Interviewer: A lone phenylalanine stands out in this site, on a helix among leucines and charged side chains. The target is a YlxR family protein from Mesomycoplasma, possibly one domain of it, and the binder is a nanobody.

Target sequence: MNLNYNRKCIVCQQVLHVTKLLRFVYKNKQVSIDDLSQNSKISGRGAYVCKQEDQIALLFKKRLLNRSFKTKINSEIYEQLLVEVEKNGQKRTP

Starting nanobody: EVQLVESGGGLVQAGGSLRLSCAASGFTSILLSTYWYRQAPGKEREWVAAIDYNDKTKYADSVKGRFTISRDNSKNTVYLQMNSLKPEDTAVYYCNVEEHRVFGPSENYWGQGTQVTVSS

This is the structural model for those sequences.
Amino acid sequence: MNLNYNRKCIVCQQVLHVTKLLRFVYKNKQVSIDDLSQNSKISGRGAYVCKQEDQIALLFKKRLLNRSFKTKINSEIYEQLLVEVEKNGQKRTP
Amino acid sequence: EVQLVESGGGLVQAGGSLRLSCAASGFTSILLSTYWYRQAPGKEREWVAAIDYNDKTKYADSVKGRFTISRDNSKNTVYLQMNSLKPEDTAVYYCNVEEHRVFGPSENYWGQGTQVTVSS
């Protein structure tokens, strides 16, 4: 059995190993980022995007989480998420 | 090279309309927020309107209901439709573009400005 853990990117539709993806988690009307490099997975409905600037930027530009989570995510939440992605990216690429 | 070109300014009578354009090129990010500022002679530059990368708009109180900011993503151009113009709207109008990077710092770029003159 293949123990690899794969998911589809909501931007490019390509199926990739989760280590190549960033996970957005919807729970209790909030959205958080699950890096998946941690030992545990954040509980909630997930949406996945390639860890590539162009695809993550497109997610924010087109508000693609609204469709993925079947709800309107307000602009303040998107603003906070972009700040969080920027901080995490800076930590990973000093 | 990043370039911002404002256009659409001119002389108009009070009550008239003008549409300003801010054409952007050379940006590597699609996350662009655009701000319009204006500066009358002898006065400080003041914010007028904004459209963020999600198309959320905000306006200064002095222009609400008269000015509308919009974006044409296919042309990388932001517009400021100015209606019911008053002599107090006379100023040089500047566009400022904030380029948001997912993996890097945001940067701000300024155009050179376009003159709007409203006569009574």

How do the two meet?

Designer: All structures and outcomes here are computed by a prediction model, and real binding may differ. Numbering is sequential along each chain. The phenylalanine is target F60, which the binder's L31 in CDR1 and Y53 in CDR2 both touch, along with target L82. In CDR3, V102 and F103 rest against target E53 and I56.

Interviewer: What does Y53F+N54T do in CDR2?

Designer: It is predicted to be advantageous. F53 keeps the ring against target F60 and L82 and adds E79. T54 gives up asparagine's hydrogen bond to the target F60 backbone, but holds on to R63 and reaches S75. Binder K56 and H100 also gain contacts, with target S75 and L82 respectively. The loop may sit more snugly, though neither substitution can take the credit alone. This becomes the parent sequence, the basis for comparison.

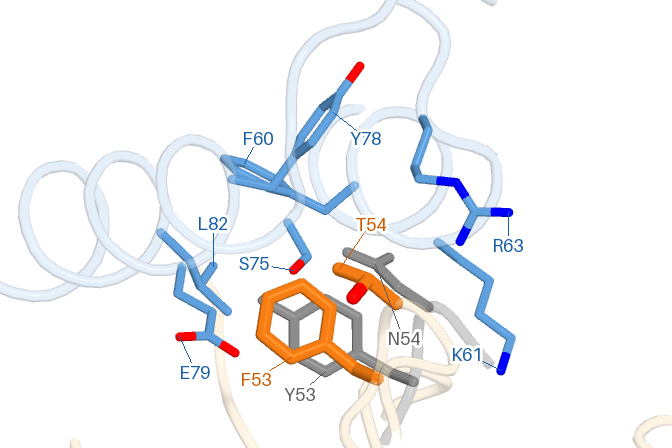
Y53F+N54T near target F60, R63, E79 and L82, with old side chains in gray, new ones in orange and target residues in blue. Dashes in these pictures mark polar contacts in a single prediction; only those that persist from model to model count as bonds in the text.

Interviewer: And F103M+P105K, in CDR3?

Designer: That mutant comes out behind in the prediction. M103 lies along target K51, Q52 and E53, gaining a backbone hydrogen bond but losing the ring's contacts with I56 and G89. K105, like the proline, only grazes target Q90. Losing either aromatic packing or proline's stiffness could be responsible.

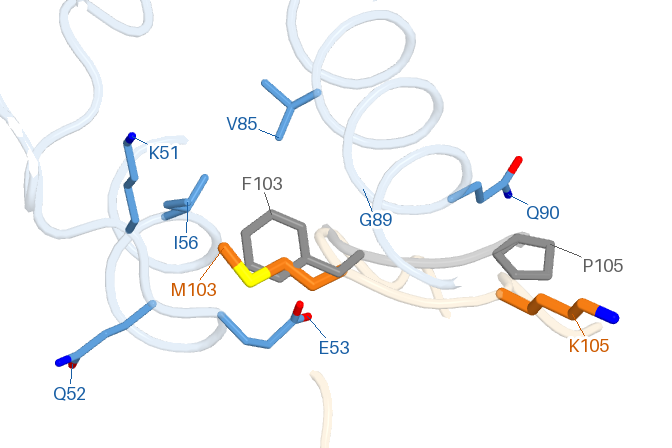
F103M+P105K with target K51, Q52, E53, I56 and Q90.

Interviewer: How does R101M+V102R fare in the same loop?

Designer: It is predicted to be severely damaging, with no reliable placement of the binder. V102 normally nestles against target E53, I56 and A57, where a long, charged arginine may not fit. Binder R101 only brushes target E53 and E86, but removing its charge near those acids could also matter.

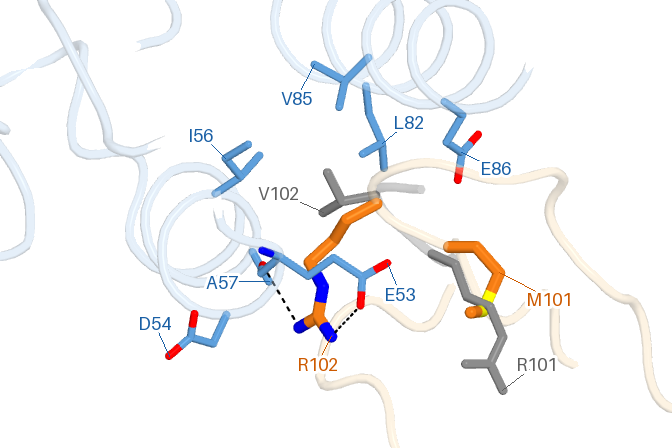
R101M+V102R beside target E53, I56, A57 and E86.

Interviewer: What about G104A+S106N?

Designer: It is inferior by the score. Both CDR3 positions skim the target around E86 and Q90, before and after. Binder V102 and F103 gain backbone hydrogen bonds to target E53, while V102 loses target A57 and binder K56 loses target S75. That suggests a small, unhelpful shift in seating.

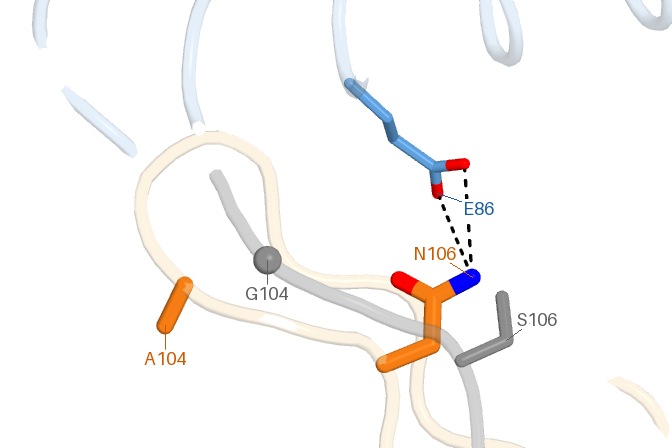
G104A+S106N near target E86.

Interviewer: Suppose CDR3 takes F103W+G104Y.

Designer: The pair is predicted to be neutral. W103 keeps target E53, I56 and G89 and extends to K51 and V85, while Y104 hardly meets the target. Binder R101 gains a salt bridge to target E53. There seems to be room for larger rings, but no clear reward, so the parent sequence stays.

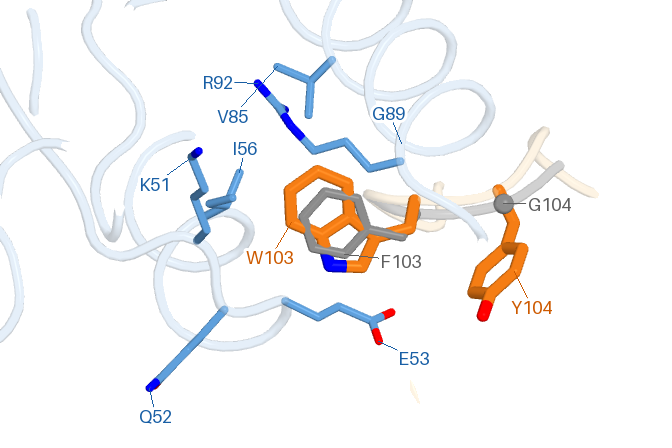
F103W+G104Y with target K51, E53, I56, V85 and G89.

Interviewer: What happens with F53T+R101P?

Designer: The mutant falls far behind in the prediction, and the model cannot settle on a complex. Threonine is probably too small to cover target F60, E79 and L82 as the CDR2 ring does. Proline could also distort CDR3, and the two effects cannot be separated.

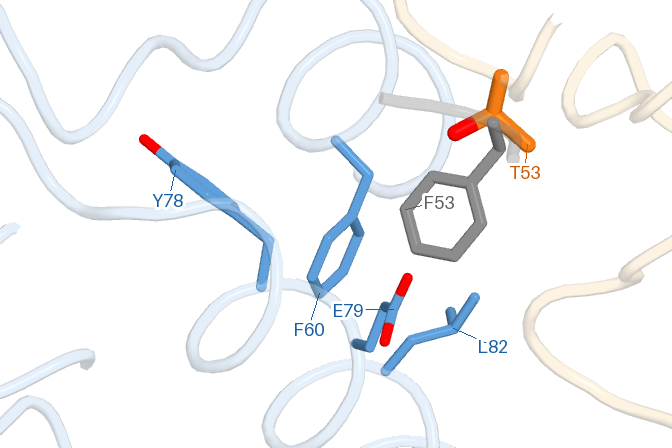
F53T beside target F60, Y78, E79 and L82.

Interviewer: And F53L+S106R?

Designer: This one is predicted to be deleterious. Leucine is hydrophobic, yet only brushes target F60 and L82, so the ring's shape may matter. R106 makes a salt bridge to target E86, and binder T54 gains a hydrogen bond to target R63 while leaving S75. The new polar contacts apparently do not compensate.

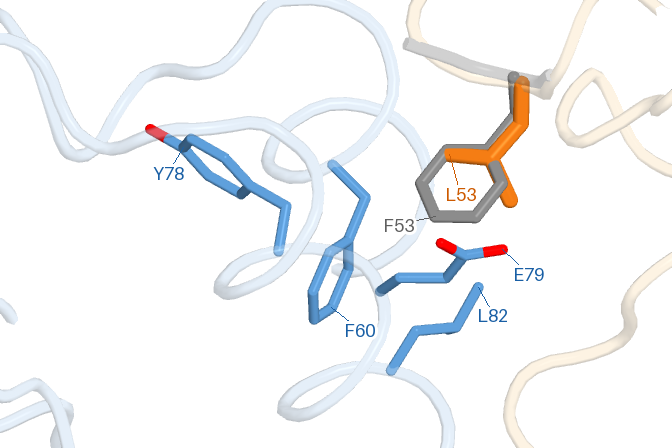
F53L against target F60, Y78, E79 and L82.

Interviewer: Where does D52Y+G104Y land?

Designer: It is predicted to be tolerated, with no real change. In CDR2, D52 puts a negative charge near target E79. Tyrosine removes it but makes little contact, although binder T54 gains a hydrogen bond to E79. Y104 again just skims target E86. Removing the repulsion this way is not enough to replace the parent sequence.

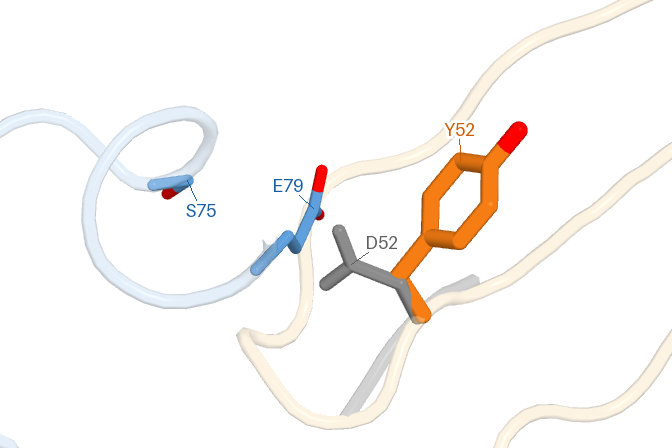
D52Y near target S75 and E79.

Interviewer: What of L31V+P105L?

Designer: It is far inferior by the score, and no convincing binding pose emerges. In CDR1, L31 spans target A57, F60, K61 and L82, a reach the shorter valine may lack. P105 hardly touches the target but could shape CDR3, and both mutants replacing it fall behind.

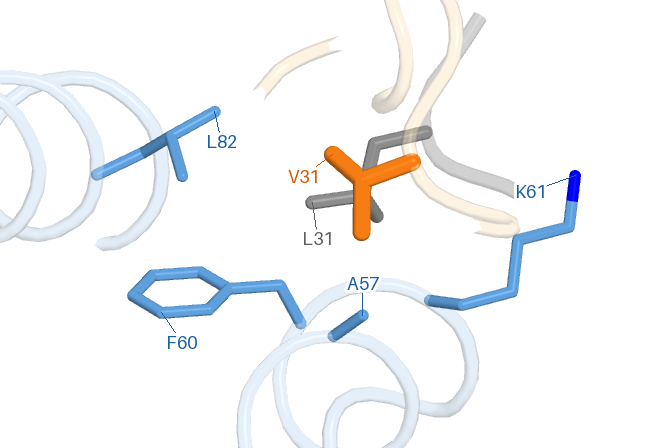
L31V among target A57, F60, K61 and L82.

Interviewer: How about D52T+K56R+H100R?

Designer: Together they are predicted to be beneficial. T52 replaces the like charge beside target E79 with a hydrogen bond and packing. Binder K56 has a salt bridge to target E76, whereas R56 pairs with E79, and T54 bonds to E79 too. In CDR3, R100 keeps histidine's contact with target L82 and adds a salt bridge to E86. Binder V102 and F103 gain backbone bonds to target E53, though binder L31 and F53 lose target F60. Matching the acidic helix with donors and positive charge plausibly explains the gain. All three substitutions enter the parent sequence.

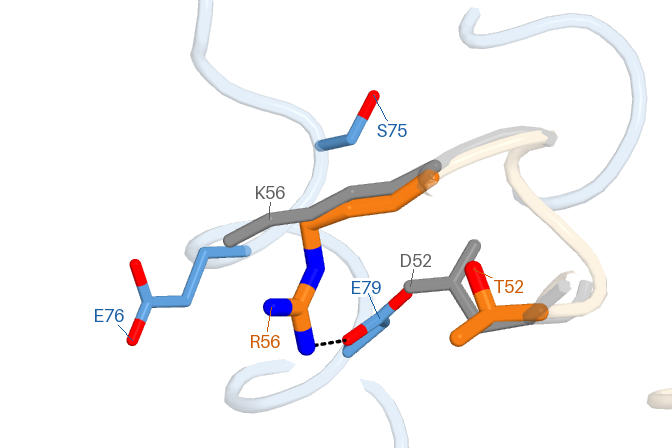
D52T and K56R with target S75, E76 and E79.

Interviewer: What does L31S+T54R do from there?

Designer: It is predicted to be strongly deleterious, leaving the binder without a dependable position. Serine would strip away leucine's packing on target A57, K61 and L82. Arginine would replace the threonine that bonds to target E79 and put a long, positive side chain near R63. Either could suffice.

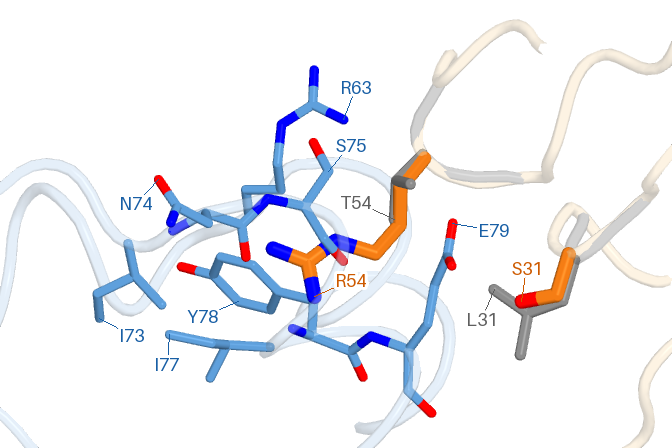
L31S+T54R, laid onto the parent sequence's pose, with target R63, S75, Y78 and E79.

Interviewer: And F53M+V102A?

Designer: The mutant is inferior by the score. M53 still contacts target E79 and L82. A102 keeps its backbone bond to target E53 and touches I56, but loses valine's packing on E53 and A57. Binder L31 also slips off target K61. Thinner hydrophobic packing is a likely cause, though methionine's share is unknown.

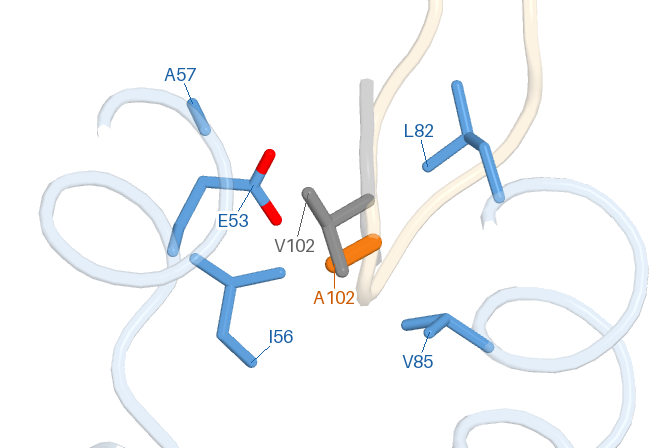
V102A beside target E53, I56 and A57.

Interviewer: What follows from T52H+F53R+T54Y in CDR2?

Designer: It comes out far behind in the prediction, despite new contacts. R53 keeps target L82 and forms a salt bridge to E86. Y54 bonds to the target F60 backbone and lies against R63, S75, Y78 and E79. But both threonine hydrogen bonds to E79 disappear, binder I30 leaves target L58, and binder R100 leaves target L82. The bulkier loop seems to displace the binder.

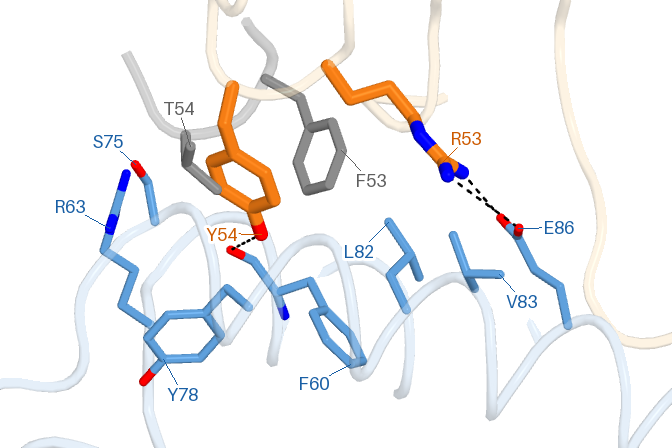
F53R and T54Y with target F60, R63, Y78, L82 and E86.

Interviewer: How does S33D+E98L compare?

Designer: It is superior by the score and becomes the parent sequence. Neither position, in CDR1 and CDR3 respectively, steadily touches the target before or after. Binder F53 regains target F60 and T54 packs against target R63 again, while F103 loses target G89. An indirect effect on loop shape is possible, but the contacts leave the cause open.

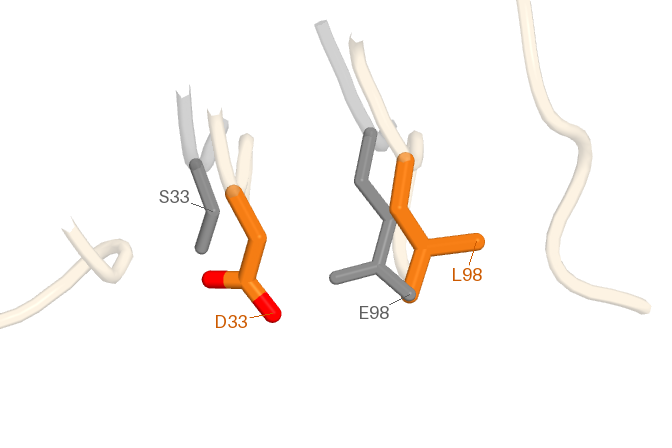
S33D+E98L, with no target residue close enough to draw.

Interviewer: What about T54K+R56Y?

Designer: The pair is predicted to be very damaging. K54 brings its positive charge up against target K61 and R63 and loses the hydrogen bond to E79. Y56 bonds to target R63 and touches S75, but gives up the E79 salt bridge. Binder T52 lets go of E79 as well. Binder R100 picks up that glutamate, apparently without making up for the lost CDR2 network.

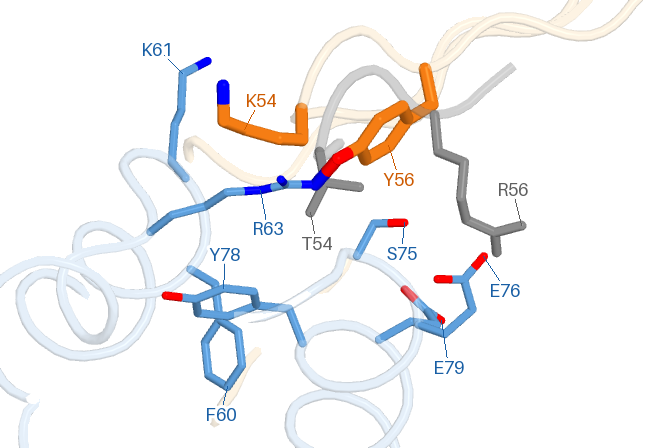
T54K+R56Y with target K61, R63, S75 and E79.

Interviewer: And T28E+E107R?

Designer: It comes out level in the prediction. These CDR1 and CDR3 positions make no lasting target contact with either side chain, which may be why the charge changes matter little. Binder T54 loses its packing against target R63, and the parent sequence stays.

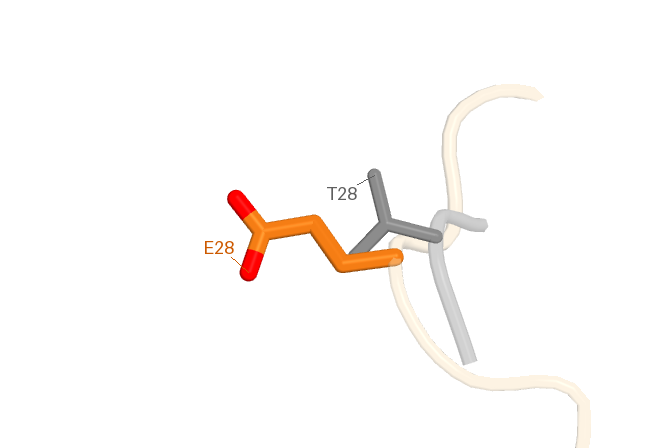
T28E, with no target residue close enough to draw.

Interviewer: Which design is best overall?

Designer: The one carrying S33D+D52T+Y53F+N54T+K56R+E98L+H100R. It comes out far ahead of the start in the prediction, with moderate confidence in its interface.

Final nanobody: EVQLVESGGGLVQAGGSLRLSCAASGFTSILLDTYWYRQAPGKEREWVAAITFTDRTKYADSVKGRFTISRDNSKNTVYLQMNSLKPEDTAVYYCNVLERRVFGPSENYWGQGTQVTVSS

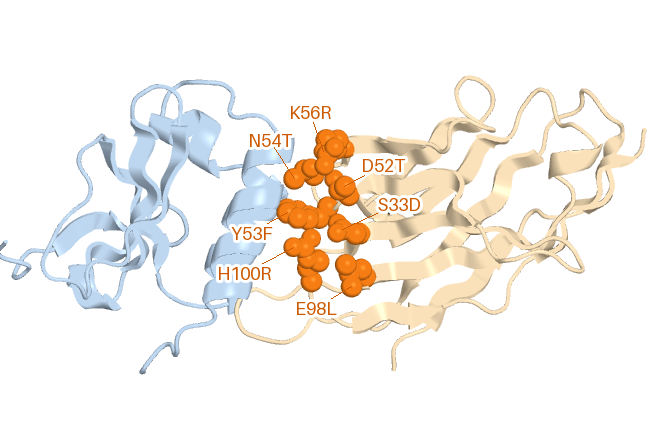
The whole final complex, with the target in pale blue, the binder in pale orange and side chains that differ from the start as orange spheres.

Interviewer: So what does this target want from a binder?

Designer: The predictions favor a hydrophobic core with well-matched polar partners around it. Binder I30 and L31 cover target A57 and K61, with L31 reaching L82. Phenylalanine at binder position 53 lies on target F60 and L82. Valine at 102 and an aromatic at 103 cover target I56, with backbone bonds to E53.

For the acidic helix, they favor small hydrogen-bonding threonines at binder positions 52 and 54 and arginine at 56, all meeting target E79, plus arginine at 100 for target E86. Binder D33 and L98 are worth keeping as a pair, although they make no steady contact.

They argue against shrinking binder L31 or V102, removing the ring at 53, or putting bulky or positive residues at 54, near target R63. Replacing binder R101, P105 or S106 also accompanies losses. These substitutions all come in combinations, so each warning is an inference. An extra salt bridge does not appear to repay lost core packing.